# Shaping a minibinder against a Hymenobacter lipocalin-like protein

The site on this lipocalin-like domain-containing protein from Hymenobacter posed a problem of mixed chemistry. Aromatic and aliphatic side chains, mostly on β-strands, lay among aspartates, serines and a few basic residues. A binder had to cover the oily parts without leaving the nearby polar groups short of partners.

Target sequence: MPRFLSLLLLSLTLLTAACKKEESKPKPSIEGRWTLKELVDYEYDAEGKLLTQKSDSSPAALYFYTVISKDSILFYDVKDNSPLGGDKLTYLSSDTFTYSSVTVVVKELTDHKLVLRYPSRNRTAGRPYHEFEDVYSR

The starting minibinder, 81 residues long: MKFPDGLTLEVSEDETRVWIYDNGDLEFIADIERYDNFILTTLENVKTGKEYLIKFPKGVELKKILINIADKVREIKKAEQ

All structures and binding outcomes here came from a structure prediction model, and none was measured in an assay. Each round was compared with the baseline, the best design up to that point.

## Round 1: Y35F, D71L and E75D

Predicted binding was sharply reduced, and the starting design remained the baseline. There, the binder's loop residue Y35 rested against target S120. On the binder's first helix, D71 formed a salt bridge with target K79, while E75 hydrogen-bonded to target S58 and the backbone of A60.

Leucine cannot form that salt bridge, and aspartate has a shorter reach than glutamate, so the helix may have lost its polar hold. The variant could not be placed reliably on the target, which left its new contacts unknown.

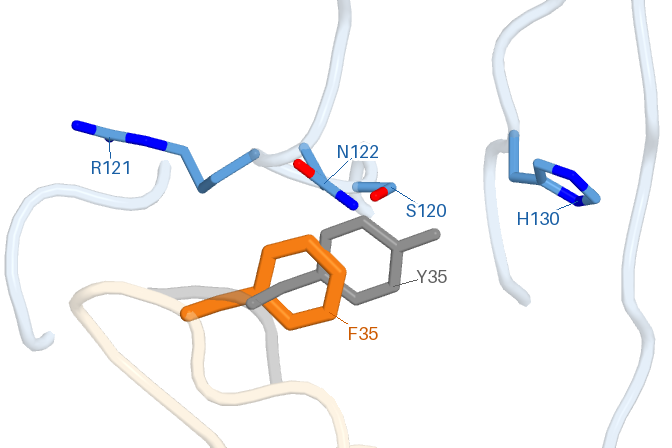
Y35F is shown near target S120, R121, N122 and H130, with the old side chain gray, the new one orange and target residues blue. Throughout, dashed lines are the polar contacts of just the one model drawn; some don't hold up in repeat predictions, and the text doesn't count them.

## Round 2: Y35W, P57K and E75R

These changes greatly reduced predicted binding and were dropped. The binder's P57, in a loop, had nestled against target F64 and F75. Lysine brought a flexible, charged chain to that aromatic patch, arginine replaced the hydrogen-bond acceptor at binder position 75 with a donor, and tryptophan added bulk near target S120. With no dependable model of the complex, these explanations could not be separated.

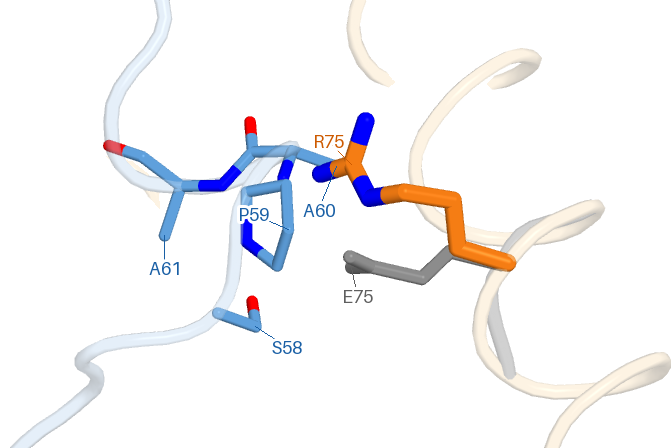
E75R is shown near target S58, P59, A60 and A61, with the variant laid onto the earlier design's pose.

## Round 3: E15G and W19Y

Predicted binding was essentially unchanged, so the baseline stayed. Neither binder position, 15 in a loop or 19 on the third strand, touched the target consistently before or after. A hydrogen bond from binder K64 to target S82 disappeared, apparently at little cost.

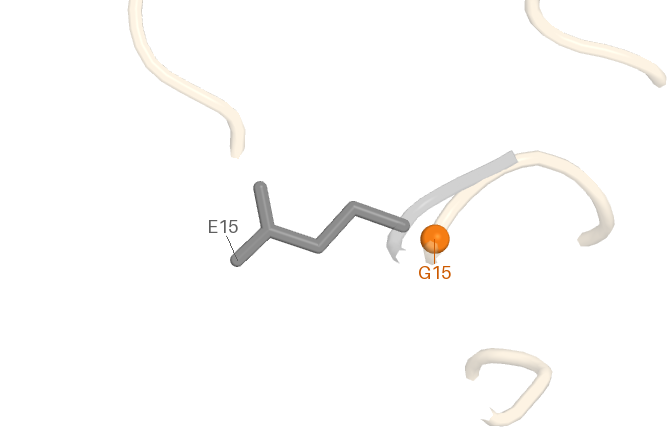
E15G is shown with no target residue close enough to be drawn.

## Round 4: L40M and L53F

This pair left predicted binding about unchanged and was not kept. On the binder's fifth strand, M40 lay against target F132 just as leucine had. On the sixth, L53 had touched target K54 and made a backbone hydrogen bond to D56. F53 kept both and spread onto target L39, D41, S55 and the body of D56, while binder Y35 gained contact with target F132. The contacts did not explain why this broader coverage brought no benefit.

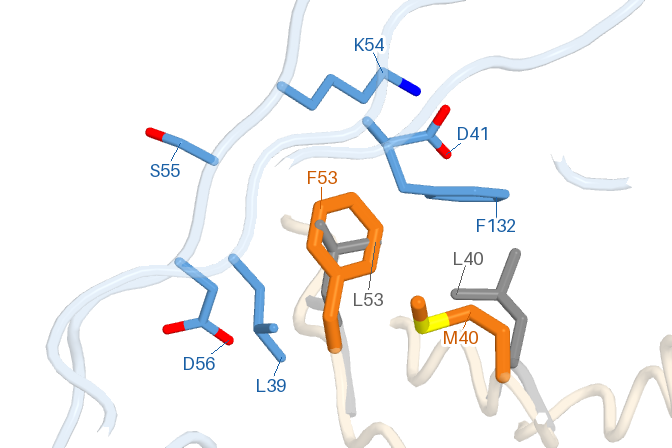
L53F and L40M are shown with target L39, D41, K54, S55, D56 and F132.

## Round 5: D36M and K72F

A large reduction in predicted binding ruled out this variant. The binder's loop residue D36 had formed a salt bridge with target R121 and a hydrogen bond with N122. On the helix, binder K72 had paired with target D56 and hydrogen-bonded to S58. No trustworthy complex emerged, perhaps because the nonpolar replacements left polar target groups unpartnered in separate parts of the site.

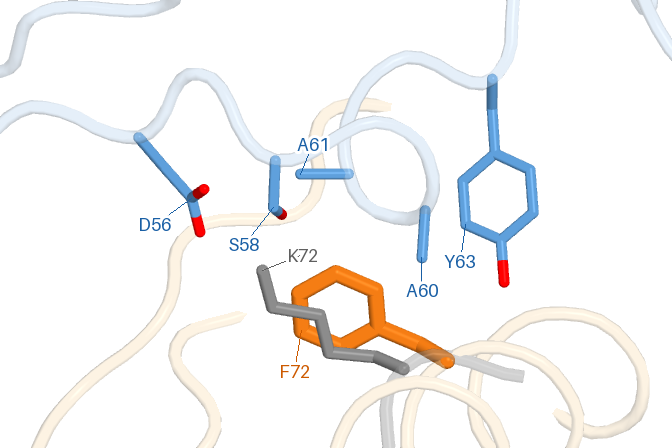
K72F is shown near target D56, S58, A60, A61 and Y63.

## Round 6: F38Q and D71L

Predicted binding was heavily reduced, and both changes were discarded. The binder's F38 had reached from its loop to target Y118, S120 and F132. Glutamine's polar amide was probably a poor match for those aromatic rings, and leucine again removed the charge facing target K79. The model found no reliable arrangement, and either change could have been responsible.

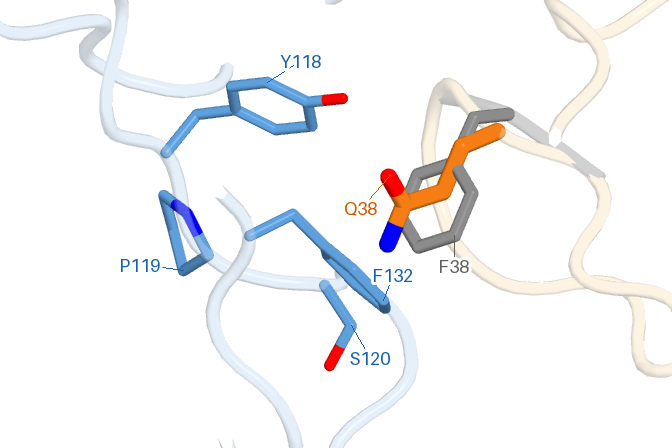
F38Q is shown near target Y118, P119, S120 and F132, with the variant laid onto the earlier design's pose.

## Round 7: P57Y, V60I and D71E

Together these reduced predicted binding by a wide margin, leaving the baseline in place. Tyrosine may have been too large for the spot that binder P57 occupied beside target F64 and F75. Isoleucine modestly enlarged a binder loop residue touching target L84. Glutamate preserved the charge opposite target K79 but lengthened the side chain, which can upset a salt bridge's geometry. The variant's placement was too uncertain to check these ideas.

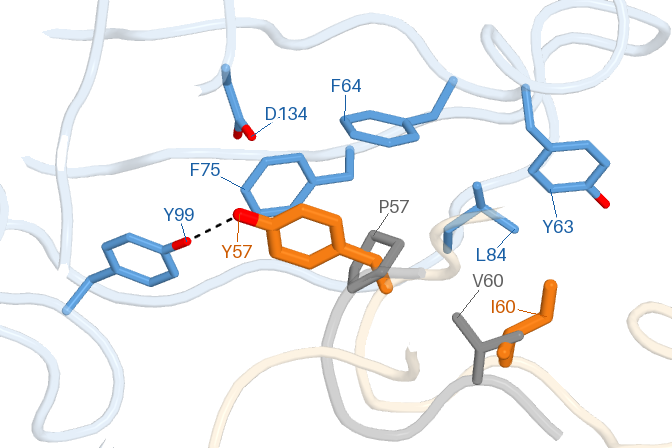
P57Y and V60I are shown with target Y63, F64, F75, L84, Y99 and D134.

## Round 8: K64H and E75H

With both histidines, predicted binding was strongly reduced, and neither was retained. The binder's helical K64 had used its charged tip to engage target D77 and S82, and it also lay along target L84. Histidine is shorter and mostly neutral at physiological pH, so it likely could not do the same. At binder position 75, it may also have missed glutamate's hydrogen bonds to target S58 and A60. No dependable complex was obtained.

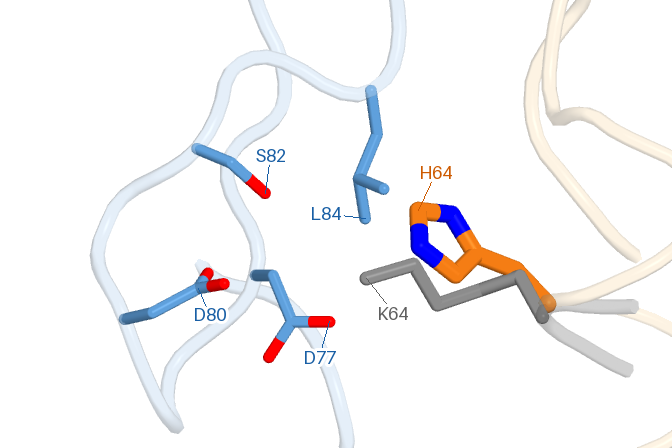
K64H is shown near target D77, D80, S82 and L84.

## Round 9: L53F, V60I and E61S

Predicted binding improved, and this variant became the baseline. Binder F53 covered target L39, D41, K54 and D56, although the backbone hydrogen bond to D56 was no longer seen. Binder I60 kept valine's contact with target L84 and added a hydrogen bond between their backbones. Position 61, in a binder loop, made no lasting contact either way, and binder L40 gained contact with target H130.

Fuller nonpolar coverage was a plausible reason for the gain. However, L53F had already appeared in a neutral round and V60I in an unfavorable one, so the credit belonged to the combination.

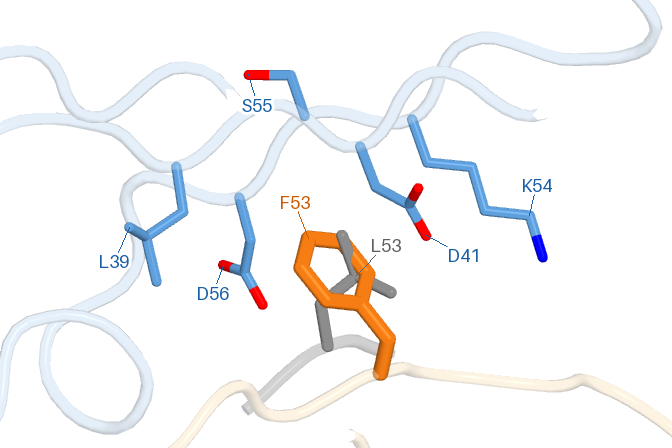
L53F is shown with target L39, D41, K54, S55 and D56.

## Round 10: L40T, D71N and E75A

The result was greatly reduced predicted binding, and the round 9 baseline stood. Threonine offered less nonpolar surface than binder L40 had presented to target H130 and F132. Asparagine removed the charge opposite target K79, and alanine had no side-chain group to hydrogen-bond with target S58 or A60. These losses may have added up, since the binder could no longer be positioned with confidence.

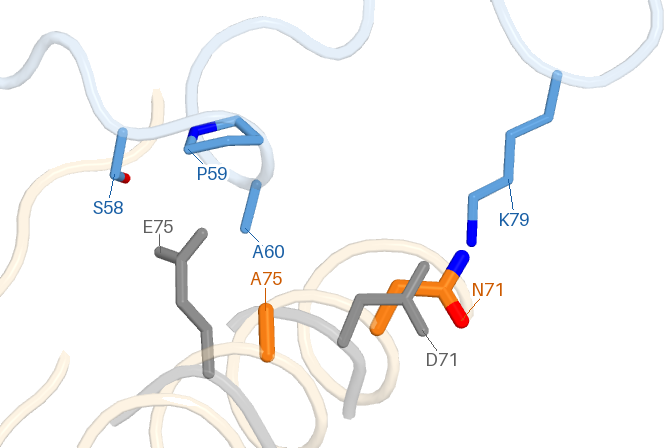
E75A and D71N are shown near target S58, P59, A60 and K79.

## Round 11: F53I, I54H and I60L

Predicted binding was reduced steeply, so the changes were set aside. Isoleucine replaced the broad ring of binder F53, which had spanned target L39, D41, K54 and D56. Its strand neighbor I54 had only grazed target Y63, and histidine made that position more polar. Leucine moved the branch point of the binder side chain facing target L84. Poorer shape matching was possible, but without a reliable complex the cause stayed unclear.

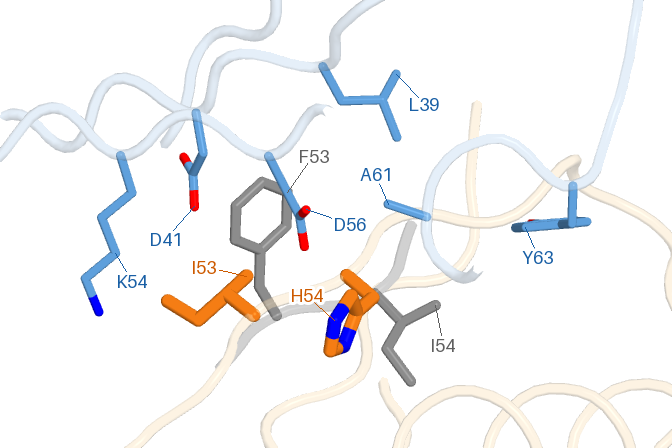
F53I and I54H are shown near target L39, D41, K54, D56, A61 and Y63, with the variant laid onto the earlier design's pose.

## Round 12: F53R, N68S and K72N

This set also left predicted binding far reduced and was not carried forward. Arginine at binder position 53 brought a charge to a surface that included target L39 and the positive K54, albeit with aspartates nearby. Serine shortened the binder's helical N68, which had touched target Y63, while remaining polar. Asparagine could not reproduce the salt bridge from binder K72 to target D56. Any of these might have contributed, as no convincing arrangement was found.

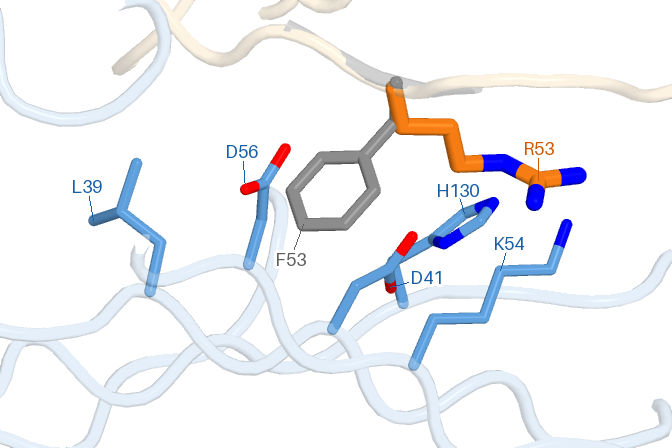
F53R is shown near target L39, D41, K54, D56 and H130, with the variant laid onto the earlier design's pose.

## Round 13: Y35F and F38L

The pair improved predicted binding and joined the baseline. Binder Y35 had been touching target S120 and R121, and F35 extended that contact to N122. Binder L38 stayed against target Y118 and F132 but gave up phenylalanine's contact with S120.

Position 38 therefore did not need an aromatic ring, and leucine preserved the nonpolar character that glutamine had lacked. The slimmer side chains may have let the loop settle better, though neither was tested alone. The result also suggested that the helix changes, rather than Y35F, had caused the loss in round 1.

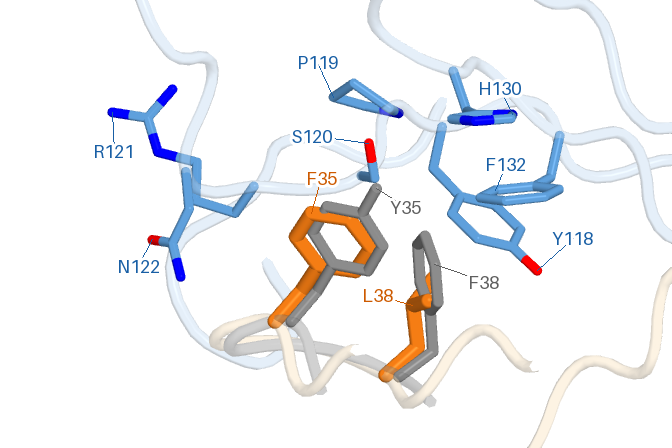
F38L and Y35F are shown with target Y118, P119, S120, R121, N122, H130 and F132.

## Round 14: D36Q and F56M

Predicted binding was markedly reduced, and the baseline was kept. Binder D36 still touched target R121, though by now without a salt bridge, and glutamine removed any remaining charge attraction. On the binder's sixth strand, methionine replaced the flat ring of F56 that had rested against target Y63. Either loss might explain why the model could not settle on a complex.

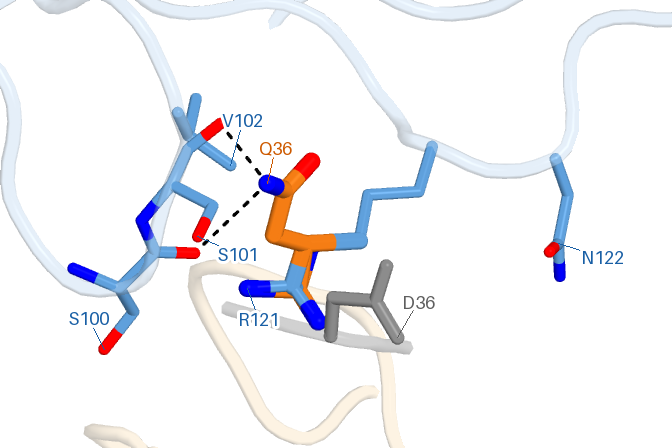
D36Q is shown near target S100, S101, V102, R121 and N122.

## Round 15: N68V

This single change greatly improved predicted binding and entered the baseline. Binder position 68 touched target Y63 both before and after, so its partner stayed the same while its chemistry changed. Burying asparagine's amide without a hydrogen bond costs favorable interactions with water, whereas valine can meet an aromatic ring with no such penalty. That difference was the likely reason for the gain. Elsewhere, binder F53 picked up contact with target S55.

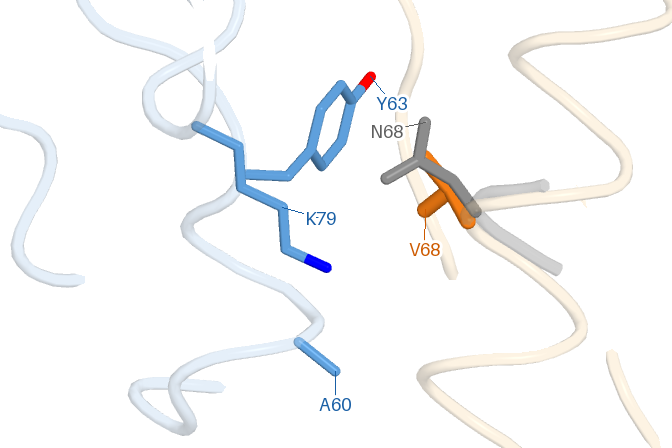
N68V is shown with target A60, Y63 and K79.

## Round 16: F56W, I60E and K64L

A severe reduction in predicted binding meant that none of these was kept. Tryptophan may have crowded target Y63, which binder F56 and V68 both touched. Glutamate placed a charge where binder I60 had met the nonpolar target L84. Leucine could not supply the salt bridges that binder K64 now made with target D77 and D80, or its hydrogen bond to S82. The complex was too uncertain to apportion the loss.

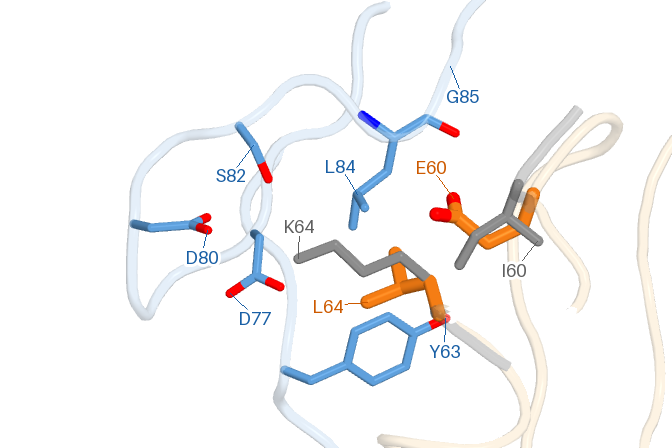
K64L and I60E are shown near target Y63, D77, D80, S82, L84 and G85, with the variant laid onto the earlier design's pose.

## The resulting design

The best design came from round 15 and carried Y35F, F38L, L53F, V60I, E61S and N68V. Its interface was modelled with confidence, and its predicted binding was greatly improved over the start.

Final sequence: MKFPDGLTLEVSEDETRVWIYDNGDLEFIADIERFDNLILTTLENVKTGKEYFIKFPKGISLKKILIVIADKVREIKKAEQ

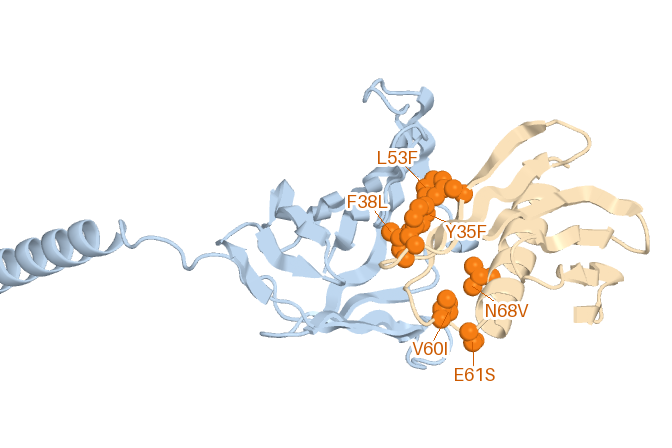
The whole final complex is shown with the target pale blue, the binder pale orange and side chains that differ from the start as orange spheres.

## What this target wants from a binder

The predictions favored well-fitted nonpolar side chains over the target's nonpolar patches. The clearest case was binder V68 against target Y63, beside binder F56. The favored design also placed binder L38 and L40 at target F132, F35 along S120 and R121, F53 across the surface from L39 to D56, P57 at F75 and I60 at L84.

Around these, the predictions favored keeping the binder's charges: K64 facing target D77 and D80, D71 facing K79, K72 facing D56, E75 at S58 and A60, and D36 beside R121. Binder E51, K55 and K58 formed salt bridges with target K54, D134 and D87, respectively, and binder N37 hydrogen-bonded to the target backbone at P119 and R121, but these positions were never varied.

The predictions argued against removing those tested charges, putting polar groups at binder positions 38, 40, 53 or 60, or adding bulk at 56 or 57. Because those changes always came in combination, each warning was less certain than the preference for valine over asparagine at position 68.